Side-chain changes in an antibody against a glutaredoxin domain

The starting design is an antibody Fv that sits against the helices and neighbouring strands of a glutaredoxin domain-containing protein from leotiomyceta. All structures and outcomes here are computed rather than measured, with each change in binding reflecting how a structure prediction model rates that variant's interface.

Target: MSMFKRLSGFFTGPSPEEISAAKTKAEALIKENGVVVFSKSYCPYCASTKRSLNKLGANYVLLELNEIDDGRALQSALQELTYQTTVPNIFIQQKHIGGNSELQDIKDELPQLLRGAGALS

Starting design: VH: QVQLVQSGAEVKKPGSSVKVSCKASGGTVDFLISSWVRQAPGQGLEYLGYIYLPFDIANYNEKFKGRVTITADKSTSTAYMELSSLRSEDTAVYYCARKPFSPEPGPDGTEVWGQGTMVTVSS VL: DVVMTQSPLSLPVTLGQPASISCRSSQSLVHSDGNNYLNWFQQRPGQSPRRLIYKASNRDSGVPDRFSGSGSGTDFTLKISRVEAEDVGVYYCMQNIKSLRTFGQGTKLEIK

Structure prediction before any mutation:
Amino acid sequence: MSMFKRLSGFFTGPSPEEISAAKTKAEALIKENGVVVFSKSYCPYCASTKRSLNKLGANYVLLELNEIDDGRALQSALQELTYQTTVPNIFIQQKHIGGNSELQDIKDELPQLLRGAGALS
Amino acid sequence: QVQLVQSGAEVKKPGSSVKVSCKASGGTVDFLISSWVRQAPGQGLEYLGYIYLPFDIANYNEKFKGRVTITADKSTSTAYMELSSLRSEDTAVYYCARKPFSPEPGPDGTEVWGQGTMVTVSS
Amino acid sequence: DVVMTQSPLSLPVTLGQPASISCRSSQSLVHSDGNNYLNWFQQRPGQSPRRLIYKASNRDSGVPDRFSGSGSGTDFTLKISRVEAEDVGVYYCMQNIKSLRTFGQGTKLEIK
Repeated sequence: MSMFKRLSGFFTGPSPEEISAAKTKAEALIKENGVVVFSKSYCPYCASTKRSLNKLGANYVLLELNEIDDGRALQSALQELTYQTTVPNIFIQQKHIGGNSELQDIKDELPQLLRGAGALS
Repeated sequence: QVQLVQSGAEVKKPGSSVKVSCKASGGTVDFLISSWVRQAPGQGLEYLGYIYLPFDIANYNEKFKGRVTITADKSTSTAYMELSSLRSEDTAVYYCARKPFSPEPGPDGTEVWGQGTMVTVSS
Repeated sequence: DVVMTQSPLSLPVTLGQPASISCRSSQSLVHSDGNNYLNWFQQRPGQSPRRLIYKASNRDSGVPDRFSGSGSGTDFTLKISRVEAEDVGVYYCMQNIKSLRTFGQGTKLEIK
């Protein structure tokens, strides 16, 4: 059972049921938190995003999709929710910011946005 | 495929205001930043400011000392730039530019520019 | 403000010959992500500006490979390997290391 699920996911990607569950999880995270970053721990663009947020002293929810069992399902769910296939996938005040490039486009506004999200102590 | 269509040329008197519109058409694209740039006759490009559309946050070039206001109407996919207390030196072509959200990997998205709007300020 | 200085301001070129435009910024354009936040724009006569190069060296889609960008920090160059008649226009560098962008003065390229 477990090996069959992993082989199926490996060759064909996550099932529609796995993606549906991941959508519910992603939506809840985005709704309940001021800042959410969907990341991969080896991604240099994700590292840049984390550095920018950490430099500002931001509090944010971080999911390293390469380190969790439903990471592939979450990435597929985020593609369906946002049309973005890539990481980092960033949300502030329930709004989709995009990836690192989009975050850096607004770097001068980040302190204001993070304060509005309740993410600065 | 996506095009930015700006409102038509305007002739204004000193001391009045002008409001230029910029509408996205020809596709379904979310824009995160809408920018405004002007070019006086025979001169270079000058950045006026931008609006960050998800949050309606605008930031302006200090040179204009609060004379510029940039807004957007998300329901019509239209951004606006209003310049008040017009002077003859505000005679220029005014461009809008937008950077669409790119769904594909990469560090930067492609900018789309409007056709420009000539604003002439004369007595 | 980040001041952008271009040279030359006027660049007459023989068809088929190379062209080179320099851009210098008053402060480093290197971001913590390792990229240089410097773009190059082309404005043909009577047209809107068109971005050619982003992040110092990346060509936009549809830009001919005779255009190349190079440089880092405060010094940047746009090169055209073989100038064609359609390359006539004004070229601008622009920084976006700050959200409020600034442009160089422009370099007018013309065929002599």

Numbering is sequential along each chain. Heavy-chain Phe55 lies on a largely hydrophobic target patch around Ile92, Ile97 and Leu113. Heavy-chain Lys99 forms a salt bridge with target Asp105, while heavy-chain Tyr50 and Asn59 hydrogen-bond to target Glu109. The light chain mainly meets target Gln104 through Asp108. Each step alters the incumbent, the best design so far, and is compared with it.

Step 1. What does heavy-chain F101K, in CDR-H3, do to binding?

Result: Predicted affinity is higher, and the change is kept. Phe101 rests against target Gln84, His96, Gly98 and Glu102. Lysine stays against Glu102 and hydrogen-bonds to both the backbone and side chain of His96. A flexible, positive donor probably suits this polar, acidic spot better than a nonpolar ring.

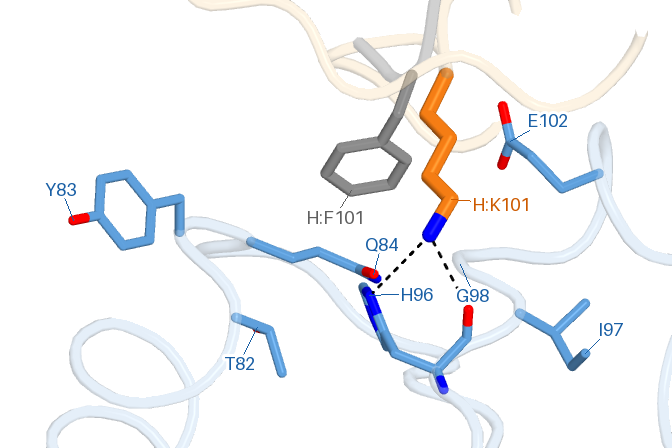
Heavy-chain F101K, with the old side chain gray, the new one orange, and target residues including Gln84, His96 and Glu102 blue. Here and below, any dashes link polar atoms that lie close in one sampled model; the text counts only contacts that most of the models share.

Step 2. How does heavy-chain K101R compare?

Result: Predicted binding is weaker, so Lys101 stays. Arginine bonds to the backbones of target His96 and Ile97 but gives up the bond to the His96 side chain. Along the loop, heavy-chain Glu104 gains contacts and Pro105 leaves target Thr86. Positive charge alone seems insufficient here.

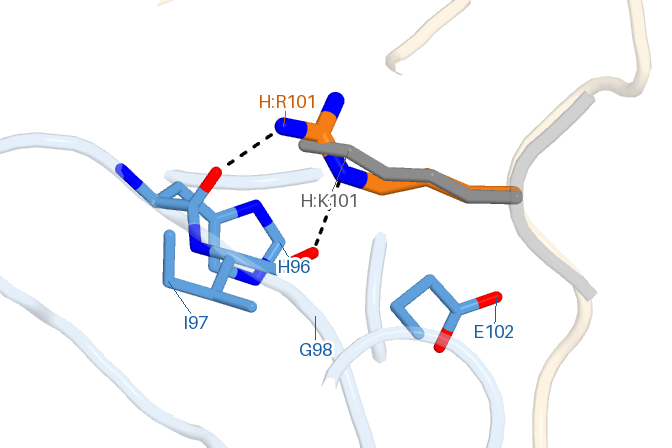
Heavy-chain K101R beside target His96, Ile97 and Glu102.

Step 3. What follows from heavy-chain F55L, in CDR-H2?

Result: This variant is expected to be a much weaker binder and is dropped. Phe55 covers target Gln93, Lys95, Ile97 and Leu113. With leucine the complex cannot be modelled reliably, so a need for the broad ring is only an inference.

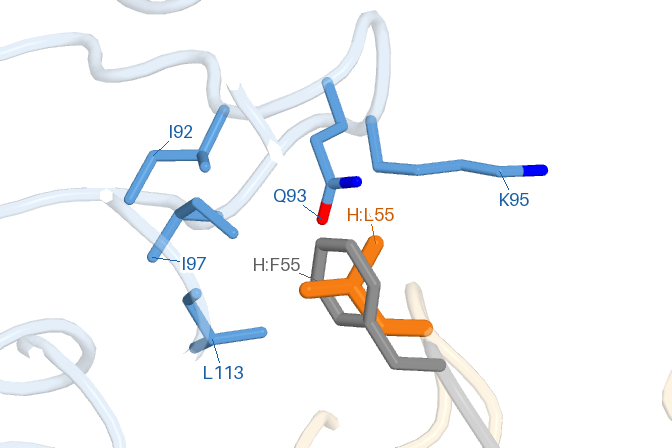
Heavy-chain F55L with target Ile92, Lys95, Ile97 and Leu113.

Step 4. Does heavy-chain P100L, in CDR-H3, alter binding?

Result: Predicted affinity is about the same, and the incumbent stands. Proline and leucine both merely graze target Glu102, which suggests that neither contributes much directly.

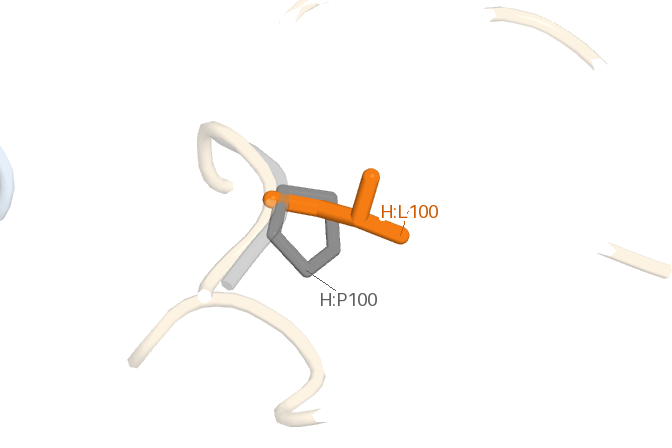
Heavy-chain P100L, with no target residue near enough to draw.

Step 5. What is the effect of light-chain Y37W, in CDR-L1?

Result: The change is predicted to be damaging and is set aside. Tyrosine only brushes target Gln104 and Lys107. Tryptophan settles against Gln104, while light-chain Asn96 loses its backbone hydrogen bond to target Lys107. The larger ring may crowd its neighbours.

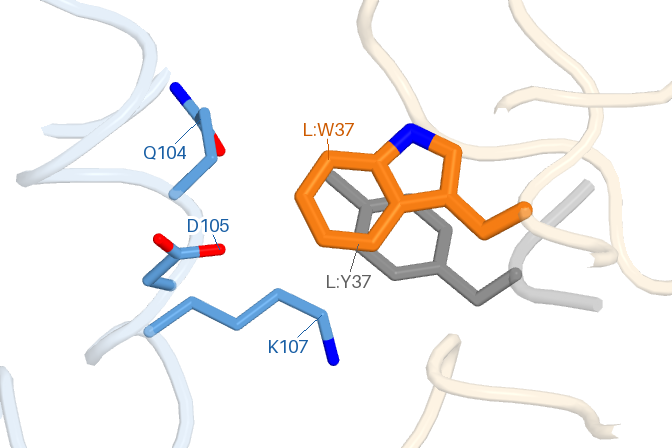
Light-chain Y37W near target Gln104, Asp105 and Lys107.

Step 6. How does heavy-chain P103N, in CDR-H3, fare?

Result: Predicted binding is stronger, and Asn103 joins Lys101 in the incumbent. Proline hardly reaches target Thr86, whereas asparagine hydrogen-bonds to the backbone and side chain of target Thr85. Its amide likely supplies polar partners that proline cannot offer this loop. Elsewhere, heavy-chain Pro54 gains packing, while Tyr50 and Tyr52 lose some.

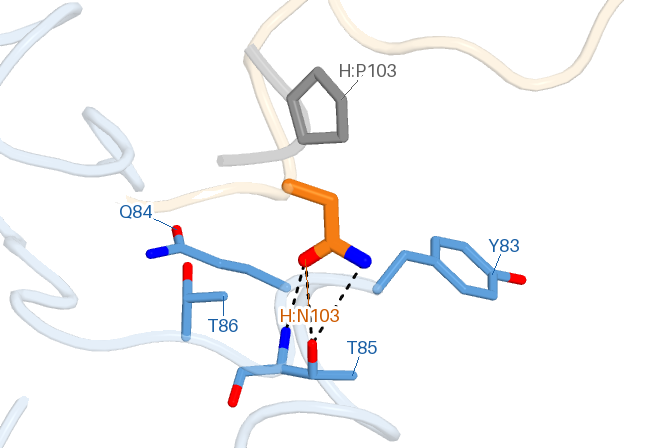
Heavy-chain P103N beside target Gln84, Thr85 and Thr86.

Step 7. What happens with heavy-chain G106L, in the same CDR?

Result: Predicted affinity is lower, so Gly106 remains. Leucine leans on target Tyr45, which glycine scarcely meets, so the direct contact does not explain the loss. The loop may need glycine's backbone freedom.

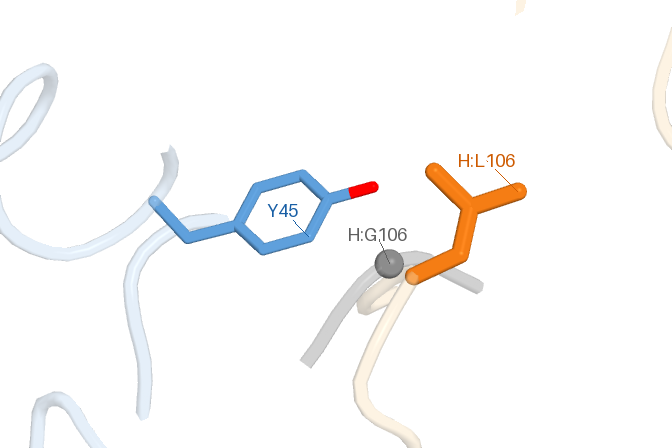
Heavy-chain G106L next to target Tyr45.

Step 8. What about light-chain N96D, in CDR-L3?

Result: The change is predicted to be tolerated, with no gain to carry forward. Asn96 makes a backbone hydrogen bond to target Lys107, while aspartate holds no consistent contact. That bond appears dispensable, so its loss alone is unlikely to explain step 5.

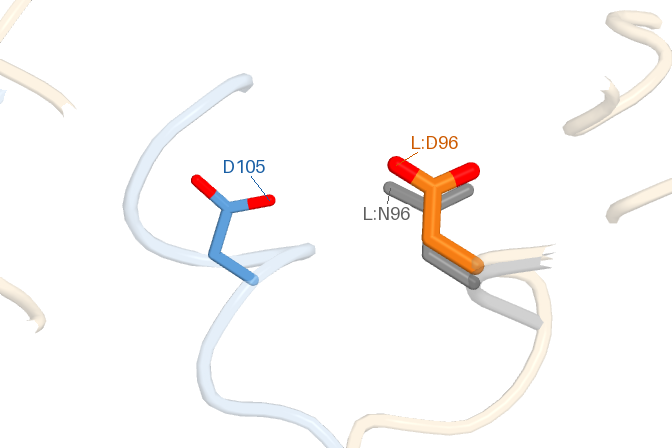
Light-chain N96D with target Asp105.

Step 9. How does the design respond to heavy-chain K99M, in CDR-H3?

Result: Predicted binding is far weaker, and Lys99 is retained. Methionine has a similar shape but no charge, so the salt bridge to target Asp105 disappears. The antibody shifts on the target, and heavy-chain Lys101 loses its bond to the backbone of target His96. The charge pair probably anchors the loop.

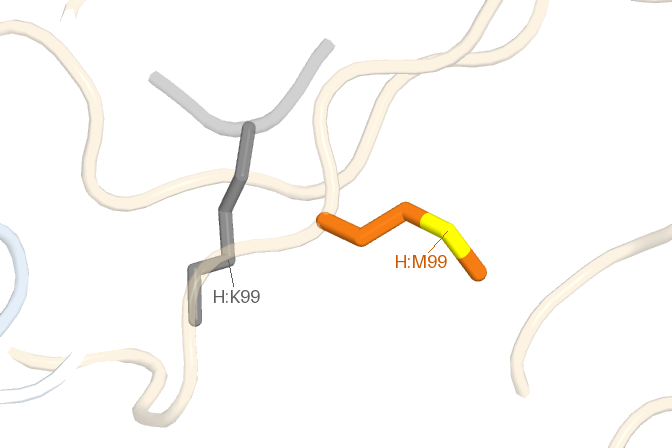
Heavy-chain K99M, with the old binder laid onto the new pose and no target residue close enough to draw.

Step 10. What does light-chain Y37L do?

Result: Predicted binding is essentially unchanged, and Tyr37 stays. In the incumbent, tyrosine lies against target Gln104; leucine only skims target Lys107. Taken with tryptophan, this suggests the position accepts less bulk more readily than more.

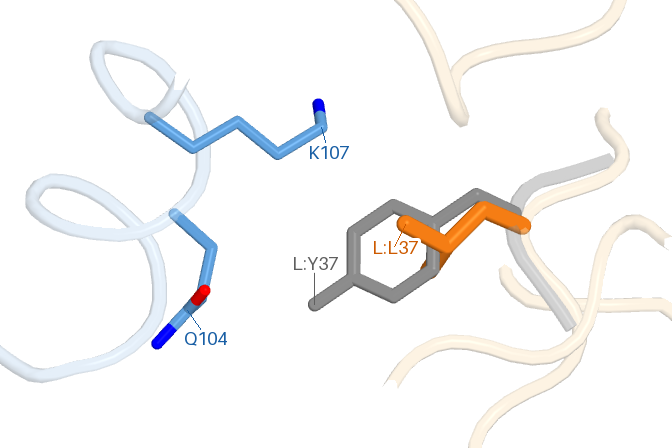
Light-chain Y37L near target Gln104 and Lys107.

Step 11. Where does heavy-chain F55I rank?

Result: Predicted affinity is much lower, so Phe55 remains. Isoleucine keeps contact with target Lys95 and Leu113 but loses Ile92, Gln93 and Ile97. Although hydrophobic, a short branched side chain apparently cannot span the patch as a flat ring does, which also fits the leucine result.

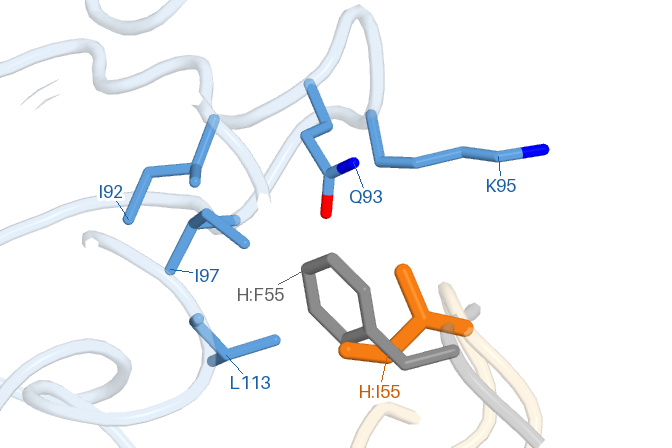
Heavy-chain F55I with target Ile92, Gln93, Lys95, Ile97 and Leu113.

Step 12. What comes of heavy-chain K99R?

Result: The variant is expected to be a weaker binder and is not kept. Arginine preserves the salt bridge to target Asp105, but heavy-chain Lys101 loses its bond to the side chain of target His96. The loss is milder than with methionine, suggesting that charge matters most and that lysine's slimmer tip fits better.

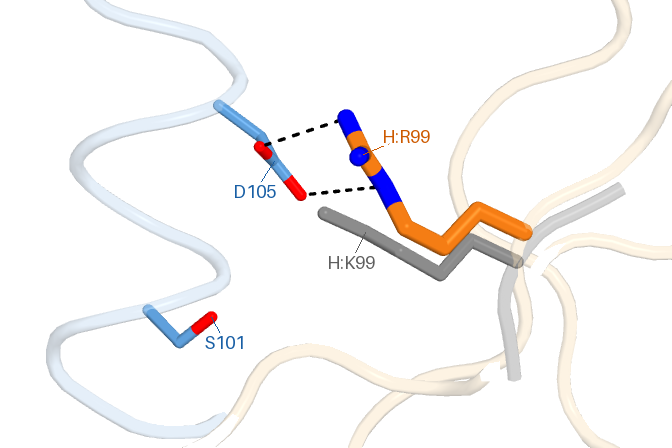
Heavy-chain K99R beside target Ser101 and Asp105.

Step 13. How does heavy-chain I33N, in CDR-H1, affect binding?

Result: It is predicted to be damaging, and the incumbent holds. Isoleucine sits against target Asp105, which asparagine hardly contacts, and neighbouring heavy-chain Leu32 loses target Ile106. Nonpolar bulk seems useful here even beside a charged residue.

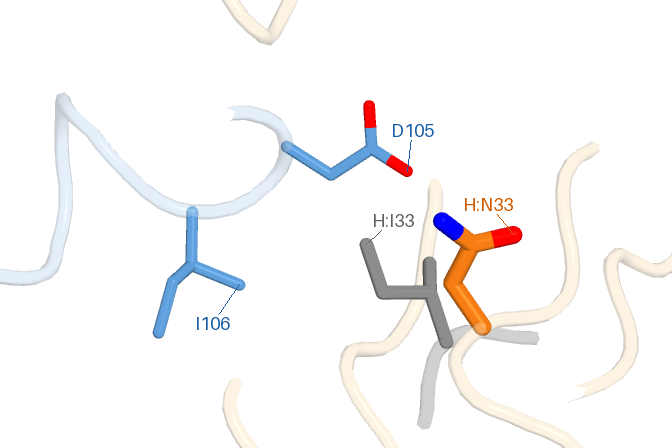
Heavy-chain I33N near target Asp105 and Ile106.

Step 14. What is the outcome of heavy-chain Y50K, in CDR-H2?

Result: Predicted affinity is lower, so Tyr50 stays. Tyrosine has only glancing contact with target Glu109 at this stage, and lysine just brushes target Asp105, forming no salt bridge with either acid. These faint contacts leave the loss unexplained.

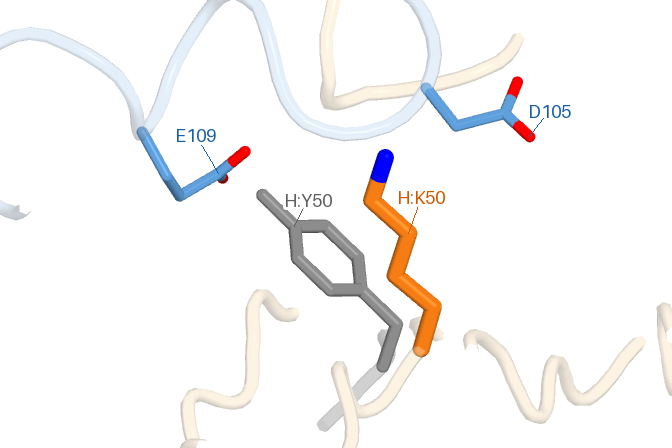
Heavy-chain Y50K with target Asp105 and Glu109.

Step 15. How does heavy-chain K101E turn out?

Result: Predicted binding is much weaker, and the change is discarded. Glutamate still hydrogen-bonds to the side chain of target His96, but loses lysine's bond to that residue's backbone and its packing against target Ile97 and Glu102. A carboxylate cannot donate to a backbone carbonyl, and Glu102 probably repels it.

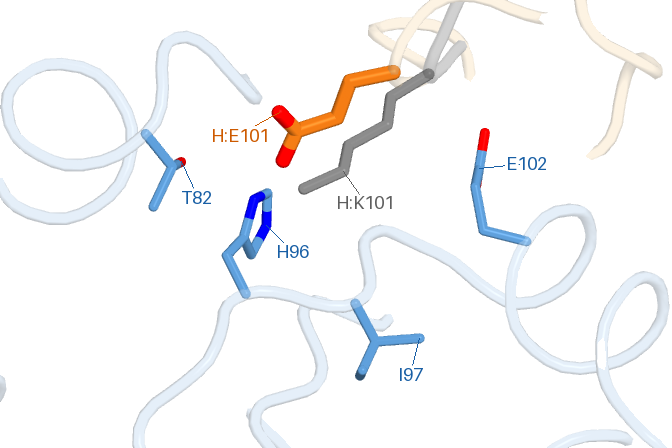
Heavy-chain K101E beside target His96, Ile97 and Glu102.

Step 16. What happens with heavy-chain Y52I, in CDR-H2?

Result: This variant is expected to be a much stronger binder and becomes the incumbent. Both side chains lie against target Ile106 and Glu109, so the new contacts arise nearby: heavy-chain Leu32, Ile33 and Tyr50 gain packing with target Ile97, Ile106 and Glu109, respectively. The more compact isoleucine may let both loops settle closer.

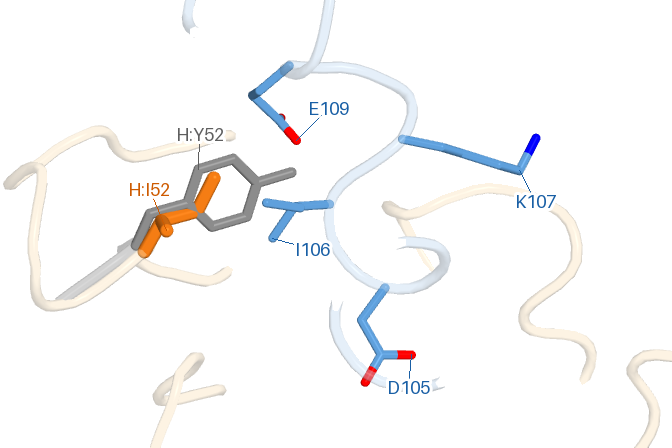
Heavy-chain Y52I with target Asp105, Ile106 and Glu109.

Step 17. What effect does heavy-chain F55Y have?

Result: It is predicted to be tolerated, leaving affinity about level and Phe55 in place. Tyrosine covers the same target patch except Gln93 and adds a hydrogen bond to the backbone of target Ile92, while heavy-chain Ile33 loses its packing. The shared aromatic ring appears to be what counts.

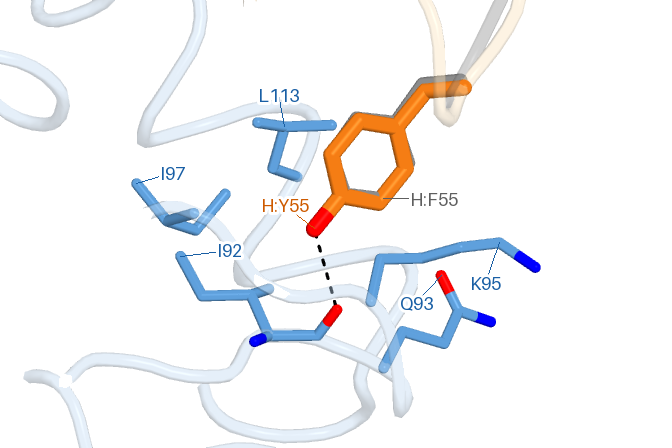
Heavy-chain F55Y with target Ile92, Lys95, Ile97 and Leu113.

The best design overall carries heavy-chain Y52I + F101K + P103N. Its predicted affinity is far higher than that of the start, and its interface is modelled with confidence.

Final design: VH: QVQLVQSGAEVKKPGSSVKVSCKASGGTVDFLISSWVRQAPGQGLEYLGYIILPFDIANYNEKFKGRVTITADKSTSTAYMELSSLRSEDTAVYYCARKPKSNEPGPDGTEVWGQGTMVTVSS VL: DVVMTQSPLSLPVTLGQPASISCRSSQSLVHSDGNNYLNWFQQRPGQSPRRLIYKASNRDSGVPDRFSGSGSGTDFTLKISRVEAEDVGVYYCMQNIKSLRTFGQGTKLEIK

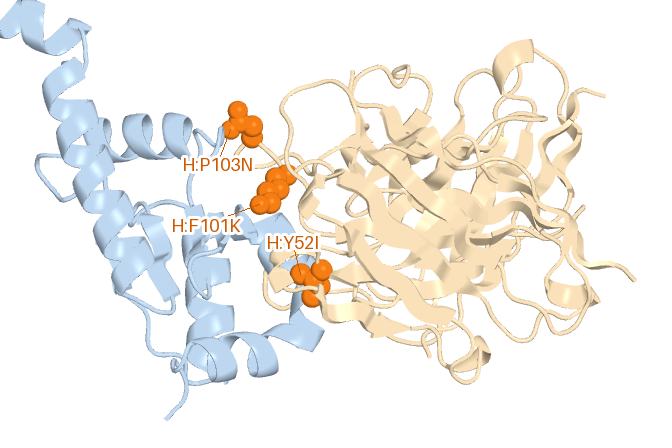
The final complex, with the target pale blue, the binder pale orange and side chains that differ from the start as orange spheres.

Against this target, the predictions favor hydrophobic packing flanked by well-placed polar groups. The packing calls for an aromatic ring at heavy-chain 55, over target Ile92, Ile97 and Leu113, and compact nonpolar side chains at heavy-chain 33 and 52, around target Ile106. The polar contacts come from heavy-chain Lys99 paired with target Asp105, heavy-chain Lys101 bonded to target His96 beside Glu102, and heavy-chain Asn103 bonded to target Thr85. Tyrosine is preferred to lysine at heavy-chain 50, where it ends up bonded to target Glu109.

The predictions most strongly disfavor an aliphatic replacement at heavy-chain 55, loss of charge at 99 and an acid at 101. They also count against arginine in place of either lysine, and added bulk at heavy-chain 106 or light-chain 37. Leucine at heavy-chain 100 or light-chain 37, and aspartate at light-chain 96, make little difference to predicted binding.